How does a nanobody grip a surface where opposite charges sit side by side? This site, on an FeS cluster biogenesis domain-containing protein from Actinomycetota, combines a helical stretch rich in basic residues with loops and strands that are largely acidic. A binder has to accommodate both while finding some nonpolar surface to bury.

The target sequence is: MDTDTAVLTVTPKAARKAHALAEKEGRPDAALRLRVVAGGCSGFSYELSFTDAPEPDDHVIEVEGFRVLVDPRSAPIVRGSTLEFNDALLGGGLKVLNPQATHECACGESFSI

The starting nanobody is: QVQLVESGGGLVRTGGSLRLSCAASGSISRRSSIKWYRQAPGLQREWIATIFRRRPASYASSVEGRFTGSRENEETVYLYLNNLEPEDTAVYYCEVFDPSDDEPYWGQGTQVTVSS

Predicted starting complex, target first:
């Protein structure tokens, strides 16, 4: 993966929806952390969580004042991905679209490279 | 039930200053962040600021250093516009998300016109 590709692109809609979710949880100033973890039927999965404590070496993507963080170990795996929001009643919500993924589980919760 | 009213716009000369107000009713209170947008004729709506409860406000690069936002109380936010230029001419909107709804609230906006 070369340095010309952004670690993560966050759509304005995804940033607004993530910010709204943080507000619903009483944490309007939190950032959203995206982490790749081992697990799922295809070997990797995405973990989304809110945090008030960015780490110094986080990749920070800021859209309309809302911050999304990617740790250095996750960054190569998600590089070139887009965080978007899907409005579907079933299976909707915040989604990571990763062009590096060669296989995704039918449930959409895990992937492999 | 949440109603937003922007005010404080007007006609000023280049280099002038204005203070915009965003006043809200209902449950917009201490838990919500407030955003400012603007829309010039023929252009897309532009995000310009987010006013948080406990951390410093964030600004678009086009206005950083010239605009300052502050939260005055649970229902009122100000946006101070300094060193205004003709390209700042636009309708300015505030936007608040109510967690009980999936859609944001915004008002009808306040017109800012900067003459040379």
């Amino acid at each position: 993966m070369d340095t010309d590709t952004a670690v993560l692109t966050v759509t304005p809609k995804a940033a607004r929806k993530a910010h709204a979710l943080a507000e619903k949880e009483g944490r309007p100033d939190a950032a959203l952390r995206l982490r790749v973890v081992a697990g799922g039927c295809s070997g990797f999965s995405y973990e989304l969580s809110f945090t008030d404590a960015p780490e110094p070496d986080d990749h920070v993507i800021e859209v309309e004042g809302f911050r999304v963080l990617v740790d250095p170990r996750s960054a190569p795996i998600v590089r070139g991905s887009t965080l978007e929001f899907n409005d579907a009643l079933l299976g909707g919500g915040l989604k990571v679209l990763n062009p590096q993924a060669t296989h995704e589980c039918a449930c959409g919760e895990s992937f492999s490279i | 039930q949440v109603q937003l009213v922007e005010s404080g716009g007007g006609l000023v000369r280049t280099g002038g200053s204005l203070r915009l107000s965003c006043a809200a009713s209902g449950s917009i209170s201490r838990r919500s962040s407030i955003k400012w947008y603007r829309q010039a004729p023929g252009l897309q709506r532009e995000w310009i600021a987010t006013i948080f409860r406990r951390r410093p406000a964030s600004y678009a690069s086009s206005v950083e250093g010239r605009f300052t936002g502050s939260r005055e109380n649970e229902e009122t936010v100000y946006l101070y516009l300094n060193n205004l230029e003709p390209e700042d001419t636009a309708v300015y909107y505030c936007e608040v998300f109510d967690p009980s709804d999936d859609e944001p609230y915004w008002g009808q906006g306040t017109q800012v016109t900067v003459s040379s």

All structures and outcomes here are model predictions, unverified by experiment. Residues are numbered sequentially along each chain, without an antibody numbering scheme. Each variant is made from, and compared with, the working design, meaning the best so far.

## Glutamate at 55

The binder's Arg55, in CDR2, hydrogen-bonds to the backbone of the target's Gly65 but lies near the like-charged Arg67. What does reversing its charge with R55E do?

It is predicted to weaken binding sharply, and no reliable pose emerges. Glutamate could pair with Arg67, but the target's acidic Asp29 is also close and may repel it.

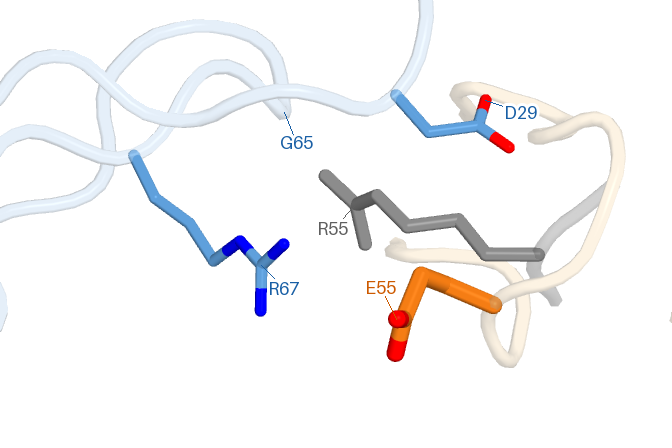
R55E near Asp29, Gly65 and Arg67, with the old side chain gray, the new one orange and target residues blue. Dashes in these pictures mark polar contacts in a single prediction; the text goes by what most predictions agree on, which may be fewer bonds.

## Tyrosine at 52

Phe52 in CDR2 rests against the target's Gly65. How does F52Y, which adds a hydroxyl, fare?

Binding is predicted to weaken, and the pose becomes uncertain. The ring may sit too snugly to take a polar group at its tip.

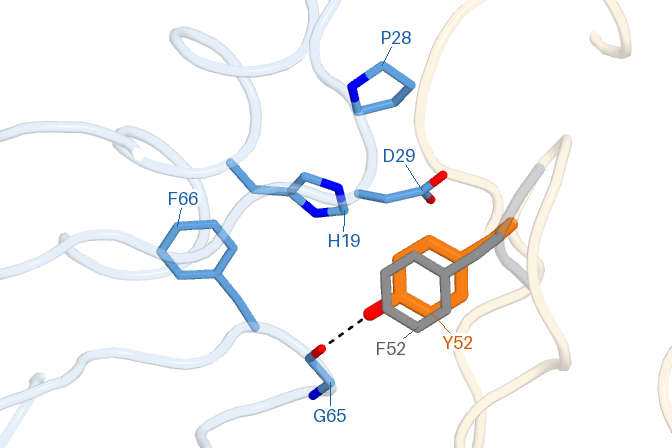
F52Y among the target's His19, Pro28, Asp29, Gly65 and Phe66.

## Tryptophan at 35

Lys35 in CDR1 only grazes the target's Arg16, His19 and Glu64. What happens with K35W?

The model predicts much weaker binding and cannot place the nanobody with confidence. A rigid indole may be too bulky here, and a charge near Glu64 is lost.

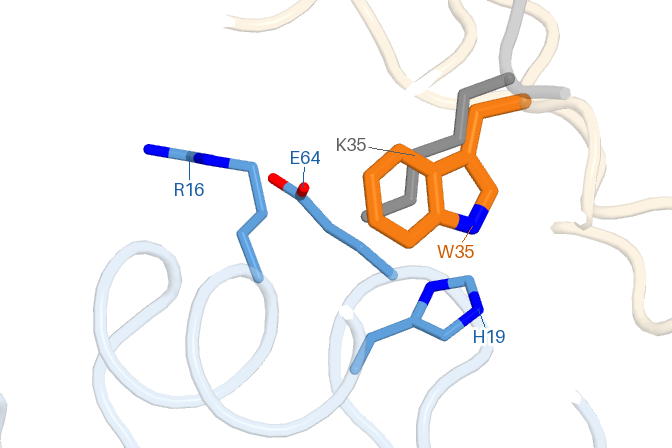
K35W beside the target's Arg16, His19 and Glu64.

## Positions 32, 52 and 102

The binder's Ser32 brushes the target's Glu23, Phe52 lies on Gly65, and Asp102 forms a salt bridge with Lys24 and a backbone hydrogen bond to Lys17. What does S32R/F52D/D102Y do?

The combination is predicted to weaken binding greatly, leaving no dependable pose. Trading a packed ring for a carboxylate is a plausible cause, but the three effects cannot be separated.

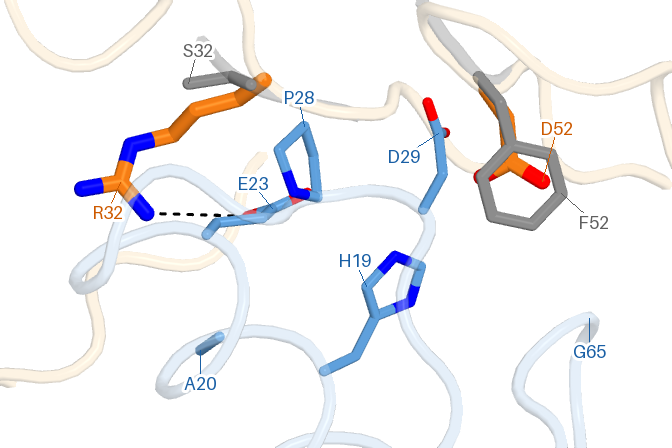
F52D and S32R near the target's His19, Glu23, Asp29 and Gly65.

## Asparagine at 58

Ser58 in CDR2 hydrogen-bonds to the target's Glu62. Asparagine is also a donor, so how does S58N compare?

It is predicted to weaken binding severely, with no settled pose. The bond probably depends on serine's short reach.

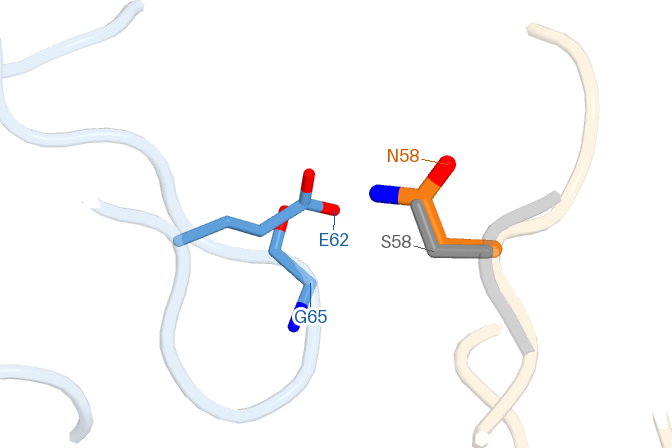
S58N overlaid on the earlier pose, near the target's Glu62 and Gly65.

## Tyrosine at 55

The binder still has Arg55, bonded to the target's Gly65 backbone and close to Arg67. What about an aromatic ring, R55Y?

This mutation is predicted to strengthen binding, and it enters the working design. Tyr55 packs against the target's Asp29 and Arg67. A neutral ring can plausibly lie between opposite charges without repelling either.

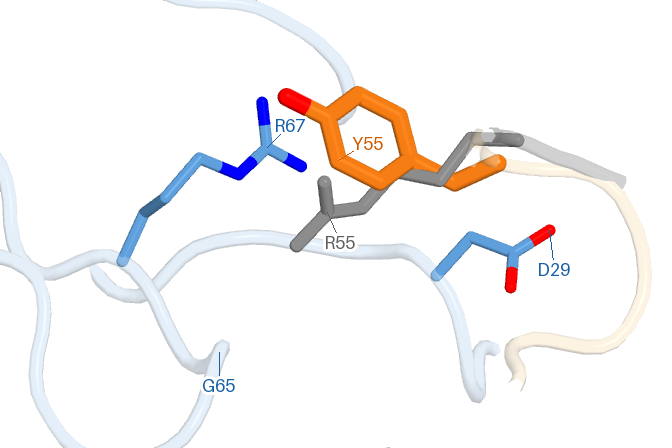
R55Y with the target's Asp29, Gly65 and Arg67.

## Aspartate at 58

What if S58D replaces the serine that hydrogen-bonds to the target's Glu62?

Predicted binding weakens drastically, and the pose is unreliable. Aspartate would set one carboxylate against another, although the result with neutral asparagine suggests that size matters too.

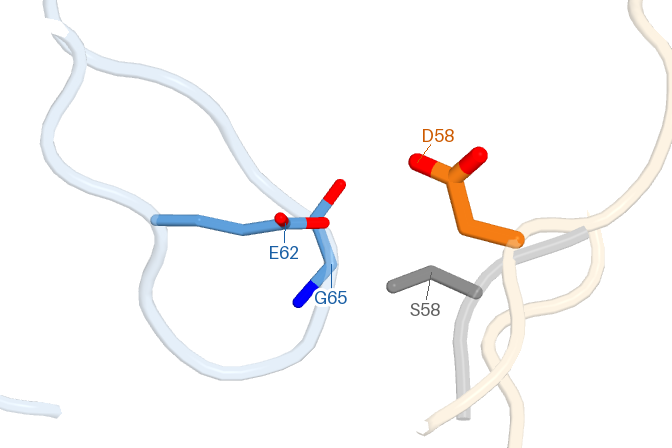
S58D near the target's Glu62 and Gly65.

## Alanine at 102

In the current working design, Asp102 of CDR3 has no persistent contact with the target. Does D102A make a difference?

It is predicted to weaken binding greatly. Ala102 makes no lasting contact either, so the contacts do not explain the loss. Aspartate may shape the loop or intermittently reach the target's Lys24, its partner in the starting design.

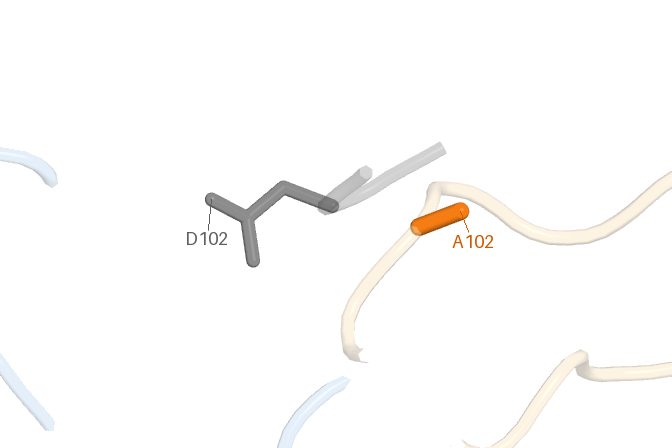
D102A, with the old binder overlaid on the new pose and no target residue close enough to draw.

## Leucine at 33

Ser33 in CDR1 hydrogen-bonds to the target's His19 and Glu23, with a further bond to Glu23 from its backbone. How does nonpolar S33L do?

Predicted binding is essentially unchanged, so serine stays. The pose shifts, and Leu33 packs on the target's His19, Ala20 and Glu23. The binder's Lys35 takes over from Thr50 in bonding to the Glu64 backbone, while Phe52 and Arg53 lose contact with Asp29. The gains and losses seem to cancel.

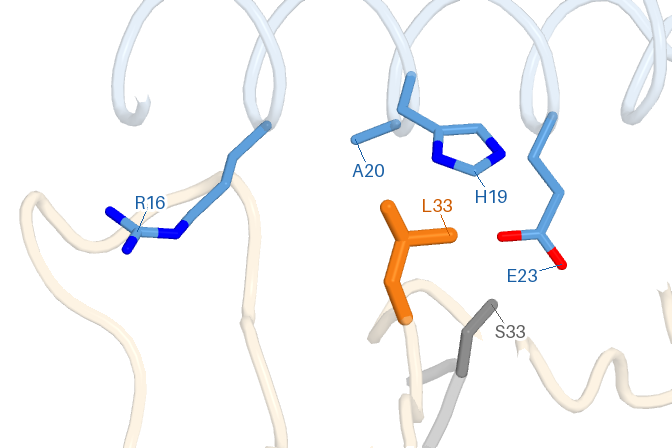
S33L by the target's Arg16, His19, Ala20 and Glu23, with the old binder overlaid on the new pose.

## Glycine at 33

S33G removes the side chain that bonds to the target's His19 and Glu23. What follows?

Much weaker binding is predicted, with no trustworthy pose. Unlike leucine, glycine offers no packing in exchange for the hydroxyl, and it may also loosen CDR1.

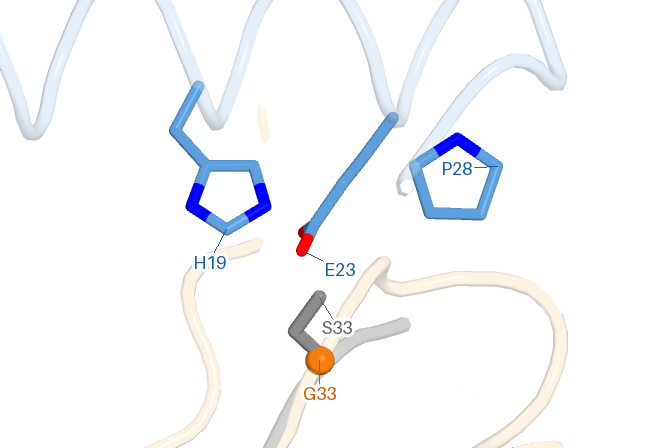
S33G overlaid on the earlier pose, near the target's His19, Glu23 and Pro28.

## Proline at 54

Arg54 in CDR2 hydrogen-bonds to the target's Asp29 through its backbone. What is the effect of R54P?

The mutation is predicted to weaken binding heavily, and the pose is left in doubt. Proline has no backbone NH to offer a carboxylate, which probably costs that bond.

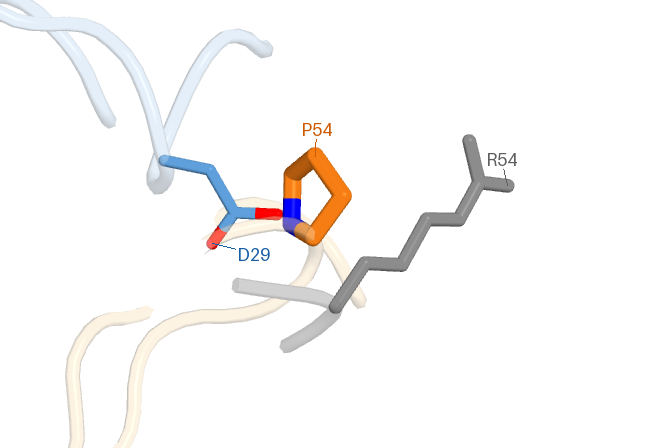
R54P overlaid on the earlier pose, beside the target's Asp29.

## Proline at 52

The binder's Phe52 now packs against the target's His19, Asp29 and Gly65. How does F52P fare?

Binding is predicted to weaken dramatically, and the model settles on no clear pose. Proline likely leaves the aromatic ring's space empty and may distort CDR2.

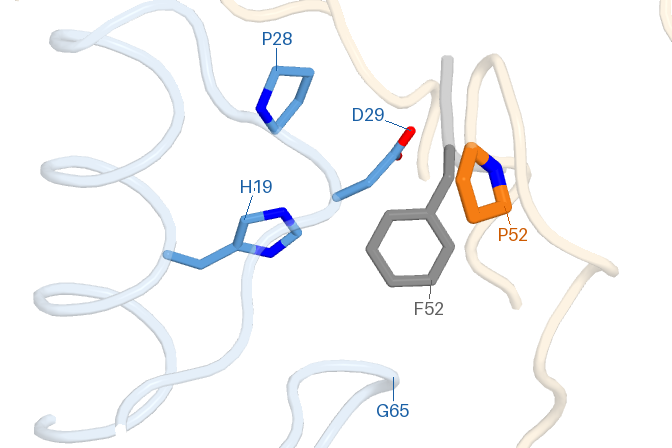
F52P among the target's His19, Pro28, Asp29 and Gly65.

## Phenylalanine at 31

Arg31 in CDR1 makes only glancing contact with the target's Pro28. What does R31F bring?

It is predicted to weaken binding substantially, without a credible pose. So faint a contact does not account for this; the loop's shape or charge may be involved.

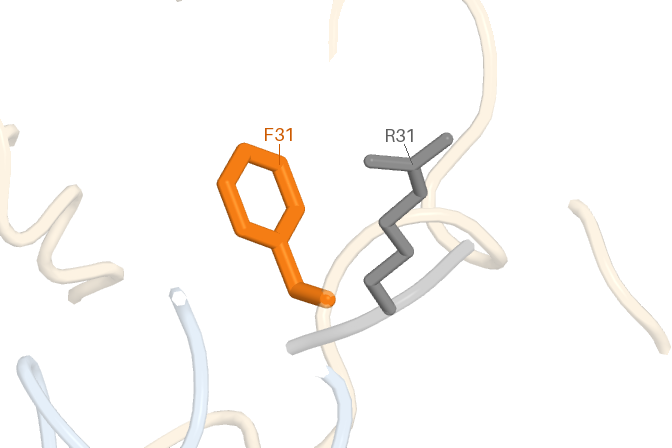
R31F overlaid on the earlier pose, with no target residue close enough to draw.

## Positions 33, 50 and 99

The binder's Ser33 bonds to the target's His19 and Glu23, Thr50 bonds to the Glu64 backbone, and Pro99 leans on Lys24. What does S33N/T50I/P99T do?

Together they are predicted to weaken binding greatly, and no firm pose results. Each CDR has a contact altered, and isoleucine cannot make threonine's side-chain bond, but no single mutation can be blamed.

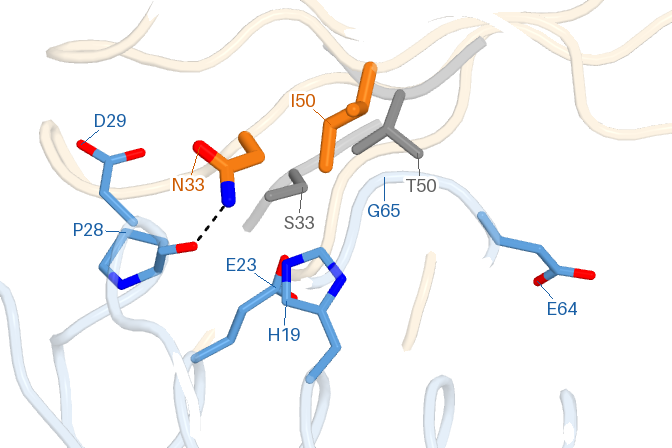
S33N and T50I near the target's His19, Glu23, Glu64 and Gly65.

## Tyrosine at 104

Pro104 in CDR3 has no lasting contact with the target. What happens with P104Y?

The model predicts stronger binding, and Tyr104 joins Tyr55 in the working design. It packs on the target's Arg16 and hydrogen-bonds to that residue's backbone. Arg16 also gains a hydrogen bond with the binder's Tyr37 and a salt bridge with Glu95, despite now lying near Lys35. The ring probably steadies this flexible arginine among its new partners.

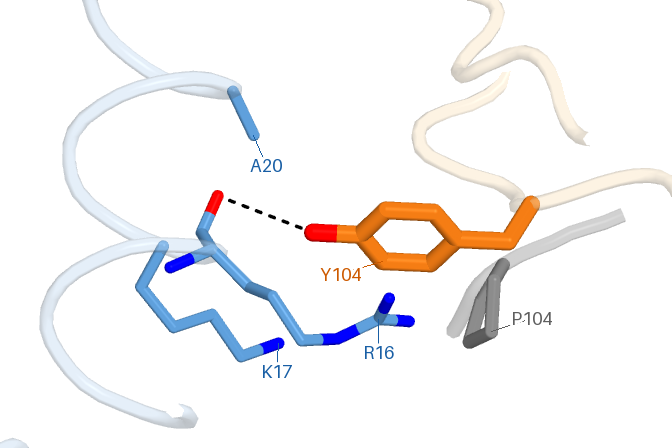
P104Y beside the target's Arg16, Lys17 and Ala20.

## Positions 28, 53 and 55

The binder's Ile28 makes no regular target contact, Arg53 bonds through its backbone to the target's Asp29, and Tyr55 packs on Asp29 and Arg67, also hydrogen-bonding to the latter. How does I28V/R53V/Y55R perform?

This set is predicted to strengthen binding, and all three mutations are kept. Val53 retains the backbone bond and adds packing on the target's Pro28, while Val28 has no steady contact. The restored Arg55 packs on Asp29 and Arg67, despite the like charge, and bonds to Asp29 and the Gly65 backbone. The binder's Ser32 also settles against Glu23.

CDR2 may simply fit better overall. No mutation is isolated, so this does not show that arginine beats tyrosine at 55.

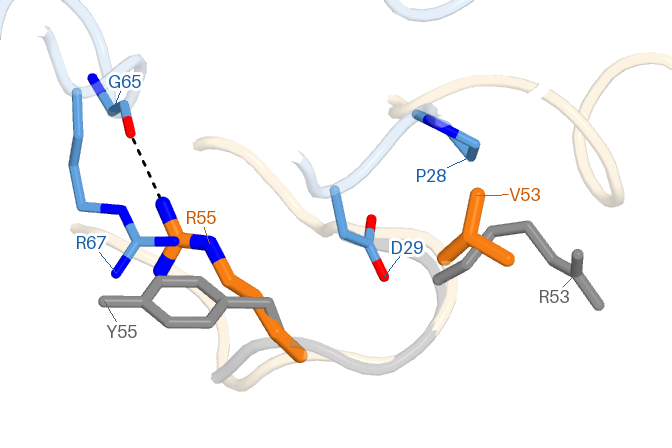
Y55R and R53V with the target's Pro28, Asp29, Gly65 and Arg67.

## Isoleucine at 52

The binder's Phe52 still touches the target's His19, Asp29 and Gly65. How does another hydrophobic residue, F52I, compare?

Binding is predicted to weaken sharply. Ile52 reaches only Asp29, and the binder's Val53 and Arg55 lose their backbone bonds to that residue. Ser33 gains a bond to Glu23 as Ser32 loses its packing there. Phenylalanine's flat shape appears to help position the rest of CDR2.

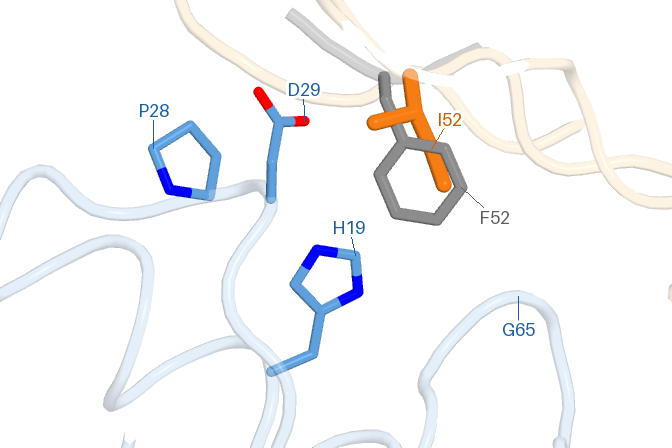
F52I among the target's His19, Pro28, Asp29 and Gly65.

## Asparagine at 99

Pro99 in CDR3 packs on the target's Glu23 and Lys24. What does P99N change?

It is predicted to weaken binding. Asn99 stays against Lys24 and bonds to the Glu23 backbone, and the binder's Lys35 gains a salt bridge with Glu64, but Ser32 slips off Glu23. Proline's rigidity and packing may be worth more than the new polar contacts.

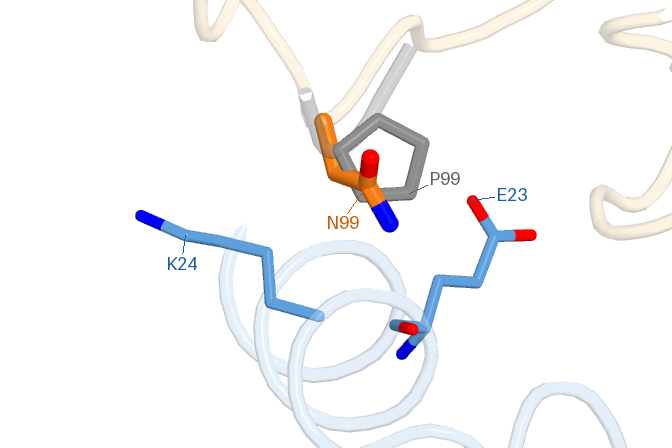
P99N beside the target's Glu23 and Lys24.

## Aspartate at 104

The binder's Tyr104 lies on the target's Arg16 and bonds to its backbone. What happens when Y104D offers an opposite charge instead?

Weaker binding is predicted, so tyrosine stays. Asp104 finds no stable partner, and the binder's Tyr37 loses its bond to Arg16. Aspartate, like the original proline, probably lacks the reach to hold that arginine.

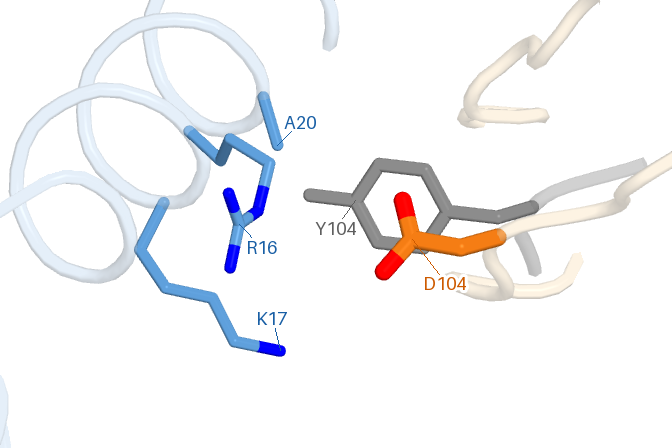
Y104D near the target's Arg16, Lys17 and Ala20.

## What this target wants

The best design overall carries I28V/R53V/P104Y, with position 55 back at arginine. It has a confidently modelled interface and is predicted to bind much more strongly than the start.

Its sequence is: QVQLVESGGGLVRTGGSLRLSCAASGSVSRRSSIKWYRQAPGLQREWIATIFVRRPASYASSVEGRFTGSRENEETVYLYLNNLEPEDTAVYYCEVFDPSDDEYYWGQGTQVTVSS

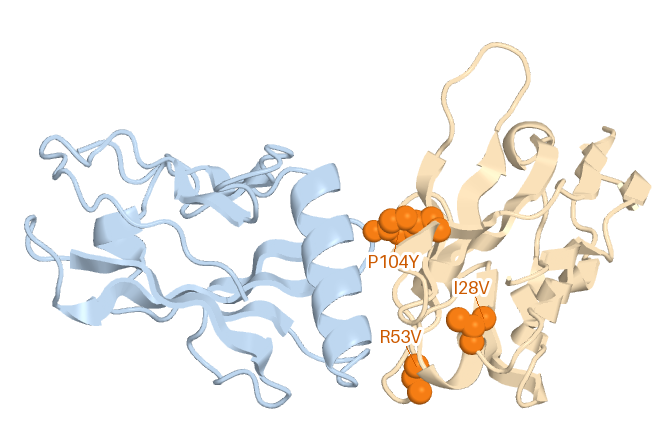
The final complex, with the target pale blue, the binder pale orange and side chains that differ from the start as orange spheres.

Along the target's helix, the predictions favor tyrosine at binder position 104, joining Tyr37 and Glu95 around Arg16. The binder's Phe97 and Pro99 cover Ala20, Glu23 and Lys24, and Asp102 pairs with Lys24. Position 33 needs a side chain that engages His19 and Glu23, through serine's hydrogen bonds or leucine's packing.

Across the loops and strands, they favor phenylalanine at 52, a CDR2 backbone free to bond to the target's Asp29, and a long or aromatic residue at 55. Valine at 53 fits against Pro28, though it is only tested alongside other mutations. Serine at 58 suits Glu62, while the binder's Tyr37, Trp47 and Thr50 hold the Glu64 and Gly65 loop.

The predictions argue against acids at 55, 58 and 104, proline at 52 or 54, and glycine at 33. They also urge caution with residues that look idle, since replacing the binder's Arg31, Lys35 or Asp102 is predicted to cost a great deal.